Target, the flagellar protein FliJ: MNTRTLNMIFKLKEWEEELEKQKFAKIMSDRRKIEMYMRELEERFSSGFSSCSFFTSEELTSIYNEIQYLIAQLMETEKILQKIDEELEKQRQAYEEAFKEKKKIEQLNDKLIGKIKNEREKLEEKIAADIFTSRIRSG

Starting design, a 67-residue minibinder: MSKEEIIKKMDDAFEKLFDIVDDIEENGDDDEEKKEKIRILFKELVALLKLLIKVVRNKGKDDDDDQ

A model of the two together, with the target as the first chain:
């Protein structure tokens, strides 16, 4: 495989890694929005019930129903979060694999470049030695 | 504590609250001891709800134990 072909494959892998990174970042953004929503729910309850000092049966039933509704909302939010976390882990693995593939191609390219440079240096040393030897013989 | 355990404890607290409130309404006996029990149970209920939200919010984050 020549240097041009390997460099083209590296650029393709680099582009694929960037795409997977962008997909991962999008899912992370969606997850952050869900976390913010749950913090808002927590804050509402922290502030909403601090002043209750006495209950009638009617008031207690109303509070019970409100809390049951909120638990249902939380359970639905959890289902959404579970799906997001599954997608996030799946995308994390895809991004990791794309990174690994890119690194493999990069390492192959670096080794090939280093091999070419080493061969050039050996050739240059031989040419210099031949010039030196030629000057000693004529001289 | 699991979500199911938290919800069960909340149900238990509501059951106790309803028992006290029903007793007060039936007998008209609204003393300070019963009022204090209501305050304690409701404070427990709010704490359990906060814990439930925290447990759900932290799910799928870190598998934190002693890390």
């Amino acid at each position: 495989m020549n240097t041009r072909t390997l460099n083209m494959i590296f650029k393709l892998k680099e582009w694929e890694e960037e795409l997977e990174k962008q997909k991962f970042a999008k899912i992370m953004s969606d997850r952050r929005k869900i976390e913010m929503y749950m913090r808002e729910l927590e804050e509402r309850f922290s502030s909403g019930f601090s002043s209750c000092s006495f209950f009638t049966s009617e008031e207690l039933t109303s509070i019970y129903n409100e809390i049951q509704y909120l638990i249902a909302q939380l359970m639905e939010t959890e289902k959404i979060l579970q799906k997001i976390d599954e997608e996030l882990e799946k995308q994390r693995q895809a991004y990791e694999e794309a990174f690994k593939e890119k690194k493999k191609i990069e390492q192959l390219n670096d080794k090939l470049i280093g091999k070419i440079k080493n061969e050039r240096e050996k050739l240059e040393e031989k040419i210099a030695a031949d010039i030196f030897t030629s000057r000693i013989r004529s001289g | 504590m699991s979500k199911e355990e938290i919800i069960k404890k909340m149900d238990d607290a509501f059951e106790k609250l309803f028992d006290i409130v029903d007793d007060i309404e039936e007998n008209g006996d609204d003393d300070e001891e019963k009022k204090e029990k209501i305050r304690i149970l409701f404070k427990e209920l709010v704490a359990l709800l906060k814990l439930l939200i925290k447990v759900v919010r932290n799910k799928g984050k870190d598998d934190d134990d002693d890390q």

The site is a long, mostly helical face of FliJ. One target helix contributes M38, E42, F45 and F49, a loop carries F55, and the next helix presents L60, Y64, I67, I71, L74 and E78. The binder lays two helices along this largely hydrophobic strip. Its first helix offers M10, F14, L17, F18 and V21, and its second offers I38, F42, V46, L49, L52, I53 and V56. Polar contacts sit at either end: binder K3 forms a salt bridge with target E78, and binder E25 hydrogen bonds to the backbone of target S57.

All the structures and binding outcomes here are computed, and none has been measured. Each mutant is compared with the parent sequence, the best design up to that point, and edits always refer to binder residues.

## Mutant 1: M10F, L49A, V56A

Together, M10F, L49A and V56A are predicted to be strongly deleterious. In the parent sequence, M10 on the first helix rests against target I71, while on the second, L49 meets target F45 and V56 meets target M38, L74 and E78. The mutant cannot be placed reliably on FliJ, so its contacts are unknown. The alanines probably strip away hydrophobic packing, and a rigid ring may fit poorly where methionine could bend, but these effects cannot be separated.

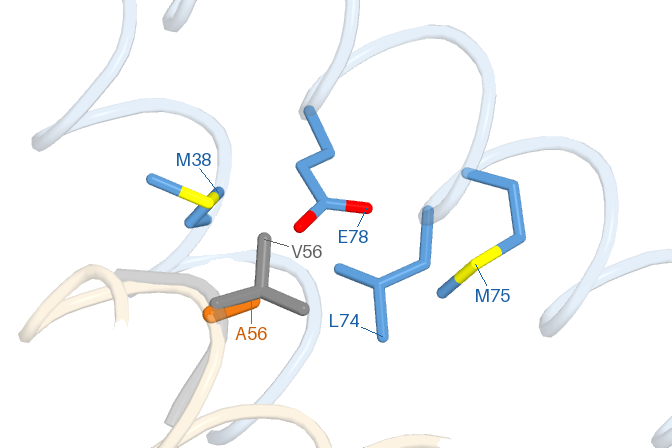
V56A, with the mutant laid onto the parent's pose near target M38, L74, M75 and E78; the old side chain is gray, the new one orange and target residues blue. Here and below, any dashes link polar atoms that lie close in one sampled model; the text goes by what most predictions agree on, which may be fewer bonds.

## Mutant 2: G60M

G60M is predicted to be neutral. The glycine, in a loop after the binder's second helix, only grazes target R31 and D85. Methionine reaches target L81 and Q82, and its backbone hydrogen bonds to target R31. The cost of ordering a flexible loop may cancel what these peripheral contacts offer, and the glycine stays.

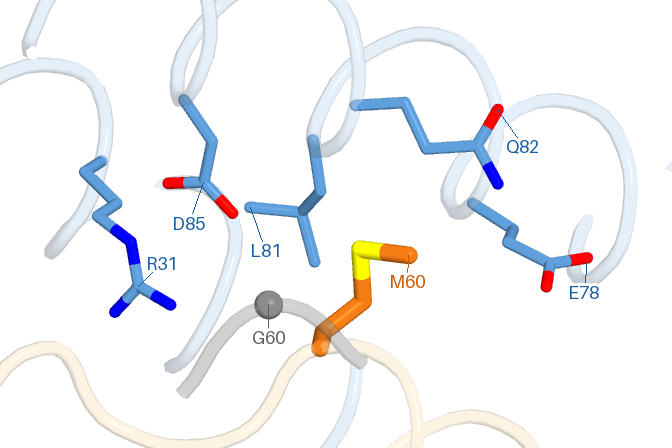
G60M beside target R31, L81, Q82 and D85.

## Mutant 3: F14M

With F14M, predicted affinity is essentially unchanged. The ring on the first helix lies against target L60, Y64 and I67, and methionine holds on to all but I67. Elsewhere, binder V56 loses target L74, and binder R57 loses its salt bridge with target E42. A flexible hydrophobic side chain seems an adequate substitute here, but the edit is not kept.

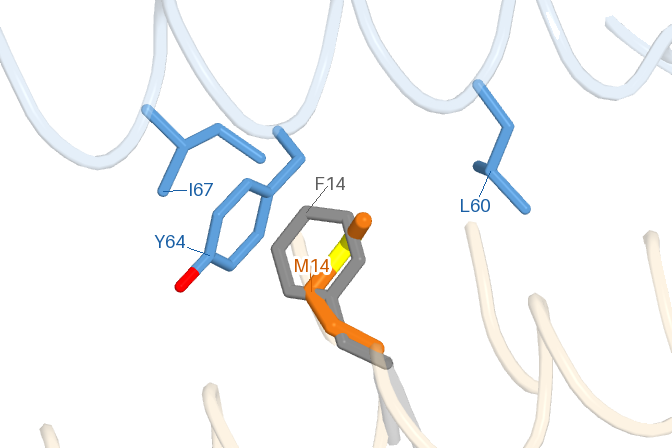
F14M with target L60, Y64 and I67.

## Mutant 4: I24L, F42A, R57A

The combination of I24L, F42A and R57A is predicted to improve binding, and it becomes the parent sequence. Position 24, on the first helix, has no lasting contact in either form. On the second helix, F42 touches target F49, C52 and F55, whereas alanine keeps only F49. R57A gives up target M38 and the salt bridge with target E42, and its backbone instead hydrogen bonds to target R31.

The middle of that helix gains contacts: binder L45 with target F49, binder V46 with target S46, and binder K50 with target E42, although binder V56 loses target L74. Trimming two bulky side chains may let the helix settle against FliJ, but no single edit can take the credit.

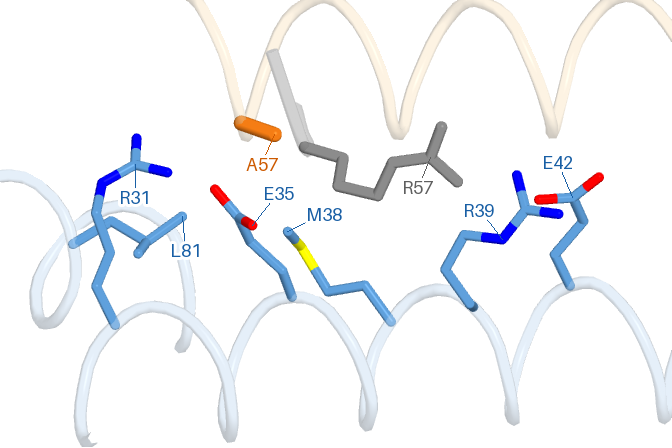
R57A among target R31, E35, M38 and E42.

## Mutant 5: E44Q

E44Q is computed to be unfavorable and is dropped. Neither side chain at this second-helix position engages FliJ steadily. Binder I7 picks up target M75 and binder V46 loses target S46, which does little to explain the result. The charge might matter to the binder's own helix, though that is conjecture.

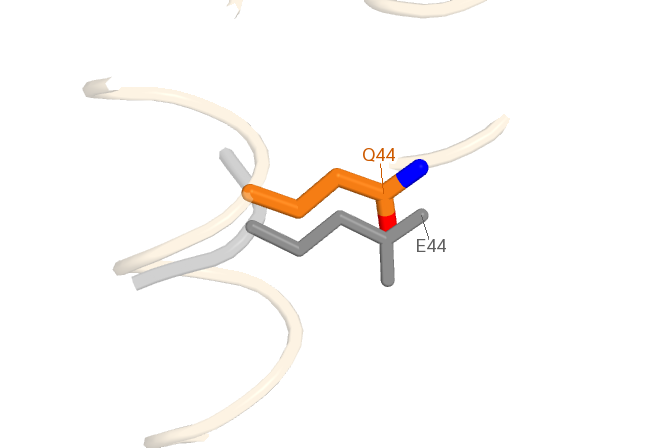
E44Q, with no target residue near enough to draw.

## Mutant 6: V56I

V56I is predicted to be beneficial and is carried forward. Near the end of the second helix, valine sits against target M38 and E78. Isoleucine keeps both and also reaches target L74. Binder L49 adds contacts with target E42 and L70, while binder K3 slips off target M75. Since this edit comes alone, the gain belongs to it. The likely reason is that an extra carbon fills the hydrophobic space between the target helices while preserving the β-branched shape.

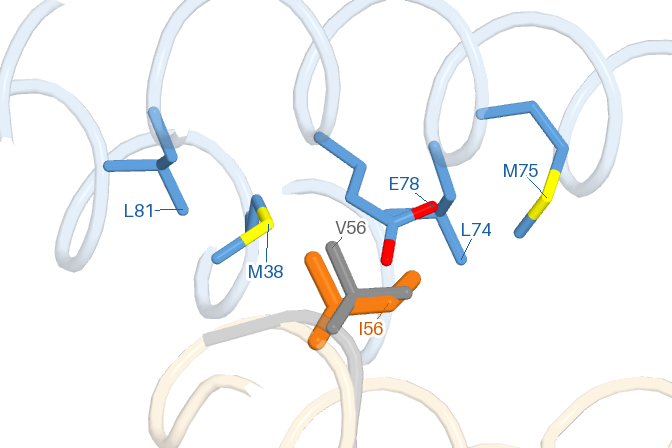
V56I against target M38, L74 and E78.

## Mutant 7: K35V

K35V makes no real difference to predicted binding and is not adopted. The lysine, early in the second helix, just brushes target S53, and valine makes no persistent contact. Binder R39 also lets go of that serine, suggesting that this edge of the site contributes little.

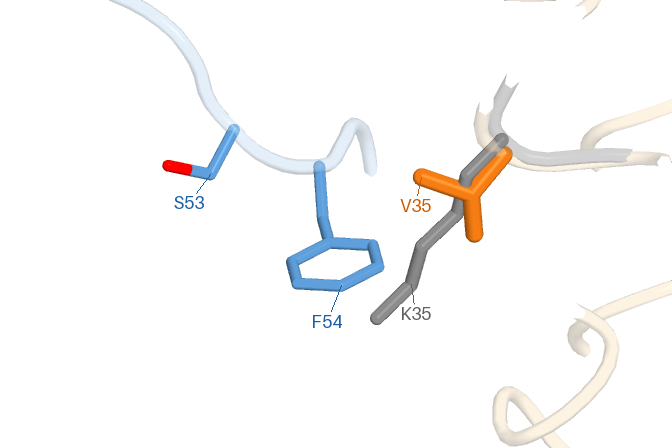
K35V near target S53 and F54.

## Mutant 8: E4K, V46A, L49T

Predicted affinity is lower with E4K, V46A and L49T. Position 4, on the first helix, stays clear of FliJ. V46 spans target S46 and F49, but alanine retains only F49. L49 lies among target E42, F45, I67 and L70, and threonine retains only F45. Binder M10 also loses target I67. Leucine at 49 bridges both target helices, so a shorter, polar residue there is a plausible cause, though the other edits may contribute.

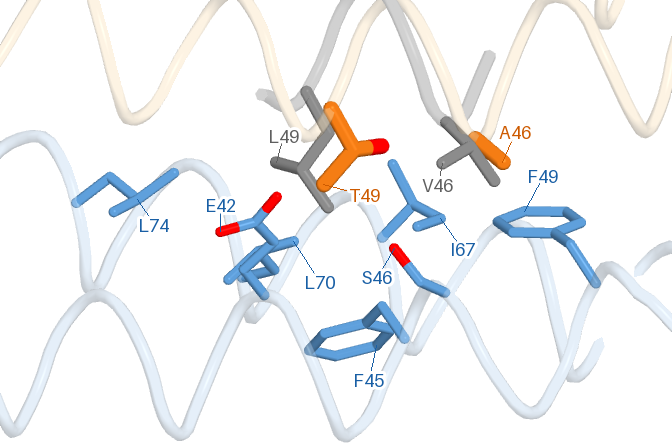
L49T and V46A with target E42, F45, S46, F49, I67 and L70.

## Mutant 9: K8D

K8D is computed to be neutral, leaving the parent sequence as it is. This first-helix position has no stable contact with FliJ before or after, which probably explains why even a charge reversal is tolerated.

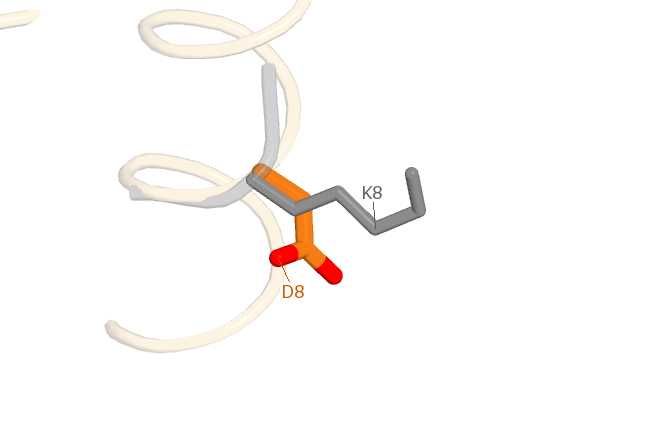
K8D, with no target residue within drawing range.

## Mutant 10: D11L, L24F, A57T

D11L, L24F and A57T together are predicted to impair binding severely. Locally, each adds packing. Position 11 goes from skimming target Y64 and Q68 to resting on Y64, and position 24 newly reaches target F54. Threonine at 57 leans on target R31 and L74, but without the backbone hydrogen bond to R31.

Binder L45 and L52 also gain contacts, yet binder K3 loses its salt bridge with target E78 and binder M10 loses target I67. Added bulk at the edges may unseat the first helix, so new contacts need not mean a better fit.

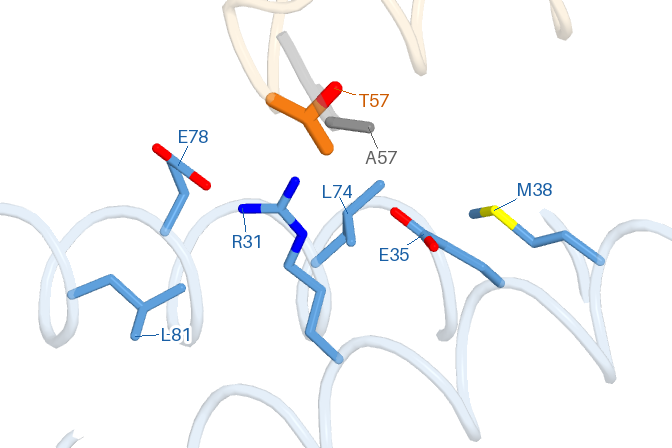
A57T with target R31, E35, M38 and L74.

## Mutant 11: L52F

L52F leaves predicted affinity about where it was. On the second helix, leucine touches target L74, and phenylalanine extends to target I71 as well, while binder M10 loses target I67. There appears to be room for a ring but no net benefit, and leucine stays.

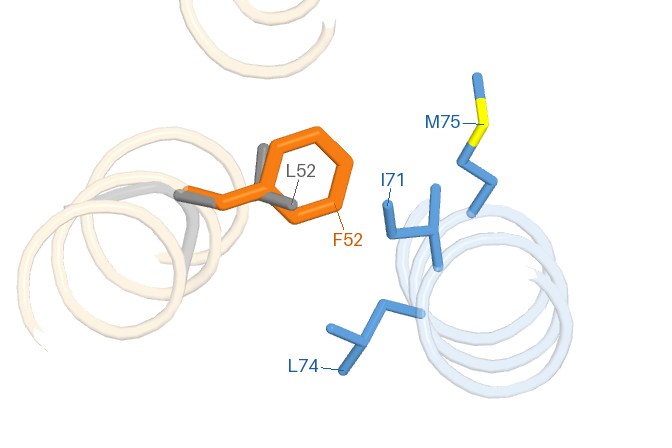
L52F beside target I71, L74 and M75.

## Mutant 12: R39Y

R39Y is predicted to be neutral and is set aside. The arginine, on the binder's second helix, rests on target S53, whereas tyrosine finds no regular partner. As with K35V, contact with this loop serine looks dispensable.

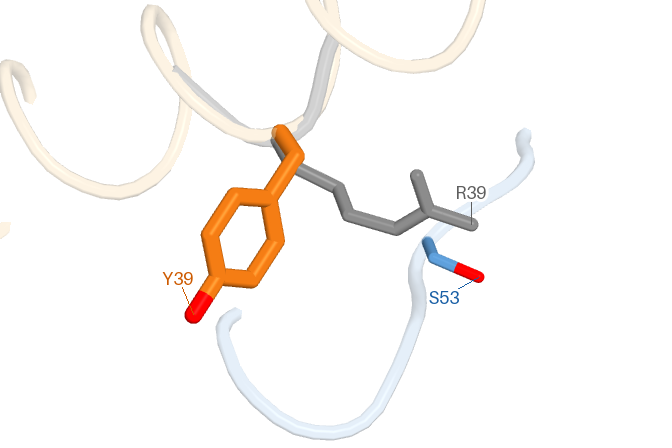
R39Y next to target S53.

## Mutant 13: A42S

Computed binding is much the same with A42S. Both residues lie against target F49, and elsewhere binder K3 regains target M75 while binder R39 loses target S53. Alanine stays, but the result suggests that a small side chain suffices here, with or without a hydroxyl.

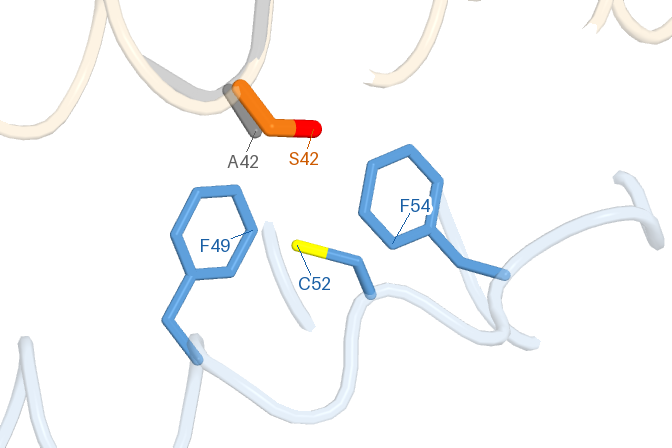
A42S with target F49, C52 and F54.

## Mutant 14: V46A, L49T, K54R

V46A, L49T and K54R are predicted to be deleterious as a set. Again position 46 loses target S46, and position 49 keeps only target F45. Arginine at 54 forms a salt bridge with target E42 that lysine did not make. Binder K3 and A57 gain some packing, but binder M10 comes away from target I67 and I71. V46A and L49T have now fared poorly with two different companions, which points to that pair without distinguishing between them.

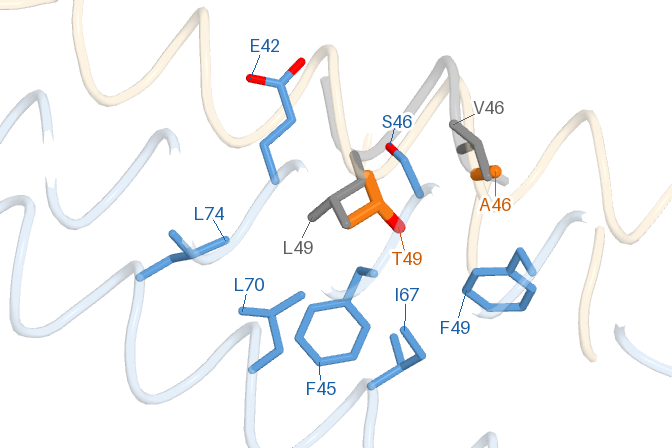
L49T and V46A facing target E42, F45, S46, F49, I67 and L70.

## Mutant 15: F18L

F18L lowers predicted affinity. The first-helix phenylalanine covers target L60, T61 and Y64, while leucine reaches only L60. Binder V21 and I38 also lose target F55, and new hydrogen bonds from binder D11 to target Y64 and Q68 do not make up the difference. The broad ring, with its aromatic contact to the tyrosine, probably helps seat this end of the binder.

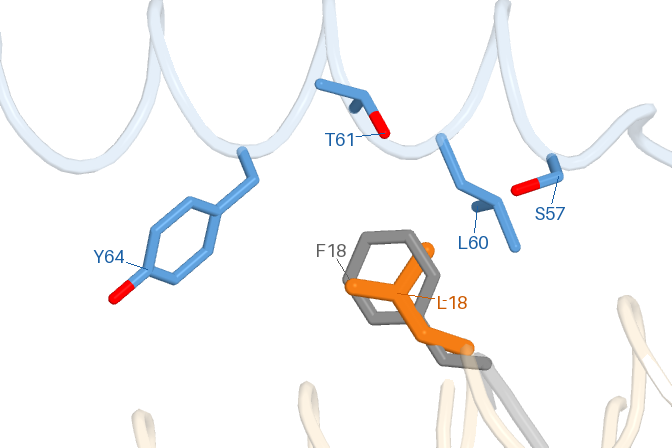
F18L against target S57, L60, T61 and Y64.

## Mutant 16: I38L, I53T, A57L

I38L, I53T and A57L, all on the second helix, are computed to be unfavorable. Position 38 moves from target F55 to target F49 and F54. I53 spans target M38, E42 and L74, but threonine keeps only L74. Leucine at 57 trades the backbone hydrogen bond for packing against target R31, E35 and L74.

The whole binder shifts, bringing its F14 and L17 onto target F45 and ending the packing of its K3 against target E78. Less hydrophobic surface at 53 and more bulk at 57 could each favor this altered seating.

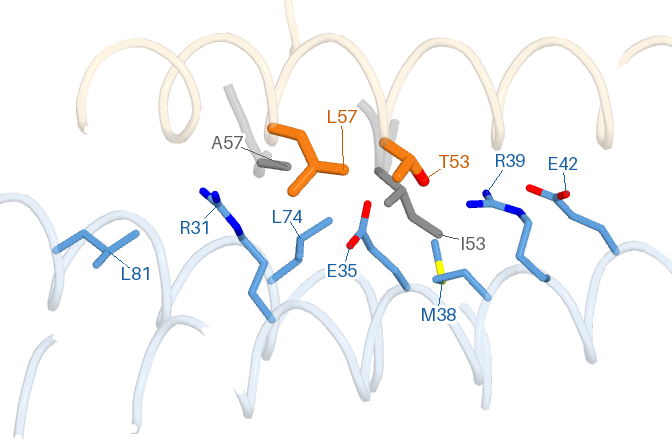
A57L and I53T with target R31, E35, M38, E42 and L74.

## Mutant 17: E25L

E25L is predicted to be strongly deleterious. Glutamate, at the end of the first helix, hydrogen bonds to the backbone of target S57. A leucine side chain cannot do this and scarcely reaches the serine. Some contacts appear elsewhere, but binder K3, M10 and F14 lose packing against target E78, I67 and I63, respectively. Carboxylates suit the exposed backbone amides near the start of a helix, and this one probably holds the binder in register.

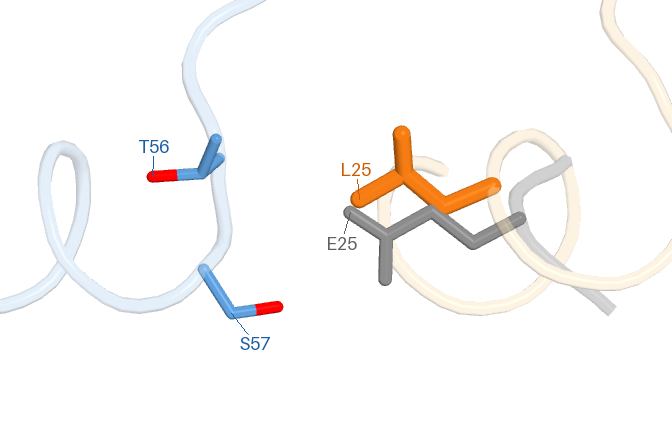
E25L near target T56 and S57, with the parent laid onto the mutant's pose.

## Mutant 18: D11N

D11N has a neutral predicted effect and is not retained. Aspartate only skims target Y64 and Q68, whereas asparagine hydrogen bonds to Q68. A bond at the rim competes with water, which may be why it adds so little.

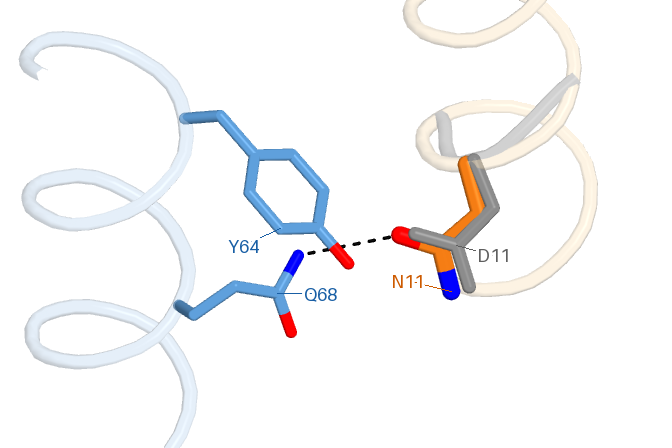
D11N beside target Y64 and Q68.

## Mutant 19: K50R, I53L, K59R

With K50R, I53L and K59R, predicted affinity is much lower. Position 50 adds a salt bridge to its contact with target E42. In the loop, previously unengaged position 59 reaches target F24 and L81 and pairs with target D85. Leucine at 53 keeps target M38 but exchanges target E42 and L74 for target E35 and R39.

The second helix gains other contacts, while binder K3, M10 and F14 lose the same packing as with E25L. These seemingly conservative edits may draw the binder toward one target helix at the expense of the other, though none is tested alone.

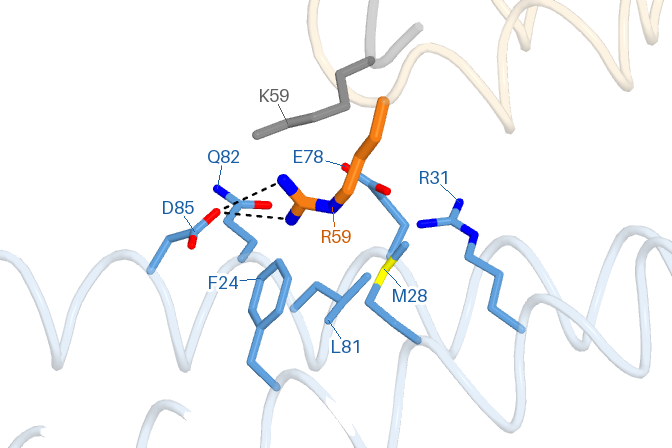
K59R near target F24, L81 and D85, with the parent laid onto the mutant's pose.

## The final design

The best design is mutant 6, which carries I24L, F42A, V56I and R57A. It is predicted to bind better than the starting design, and its interface is modelled with confidence.

Final sequence: MSKEEIIKKMDDAFEKLFDIVDDLEENGDDDEEKKEKIRILAKELVALLKLLIKVIANKGKDDDDDQ

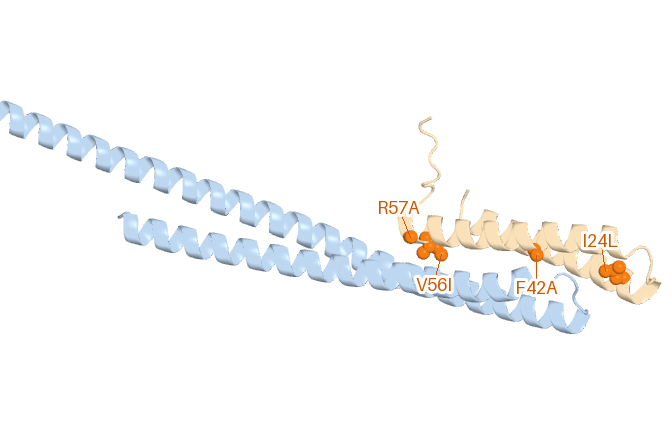
The final complex, with the target pale blue, the binder pale orange and side chains that differ from the start as orange spheres.

## What FliJ wants from a binder

The predictions favor a hydrophobic face that engages both target helices, held by polar contacts at its ends. On the binder's first helix, the clearest preferences are glutamate at 25 for the backbone of target S57 and phenylalanine at 18 over target L60, T61 and Y64. Binder position 14 accepts phenylalanine or methionine. Binder K3 pairs with target E78, although that lysine is never edited.

On the second helix, isoleucine is favored over valine at 56, against target M38, L74 and E78. Combined edits suggest keeping binder V46, L49 and I53 as branched hydrophobic residues, with a small side chain at 42 and alanine at 57. The single edits at binder positions 8, 11, 35, 39, 52 and 60 make little predicted difference, whereas glutamate is preferred to glutamine at 44 for no evident reason.

The predictions argue against shrinking the central hydrophobic residues or making them polar, removing the carboxylate at 25, and adding peripheral bulk or salt bridges at the cost of the first helix's packing.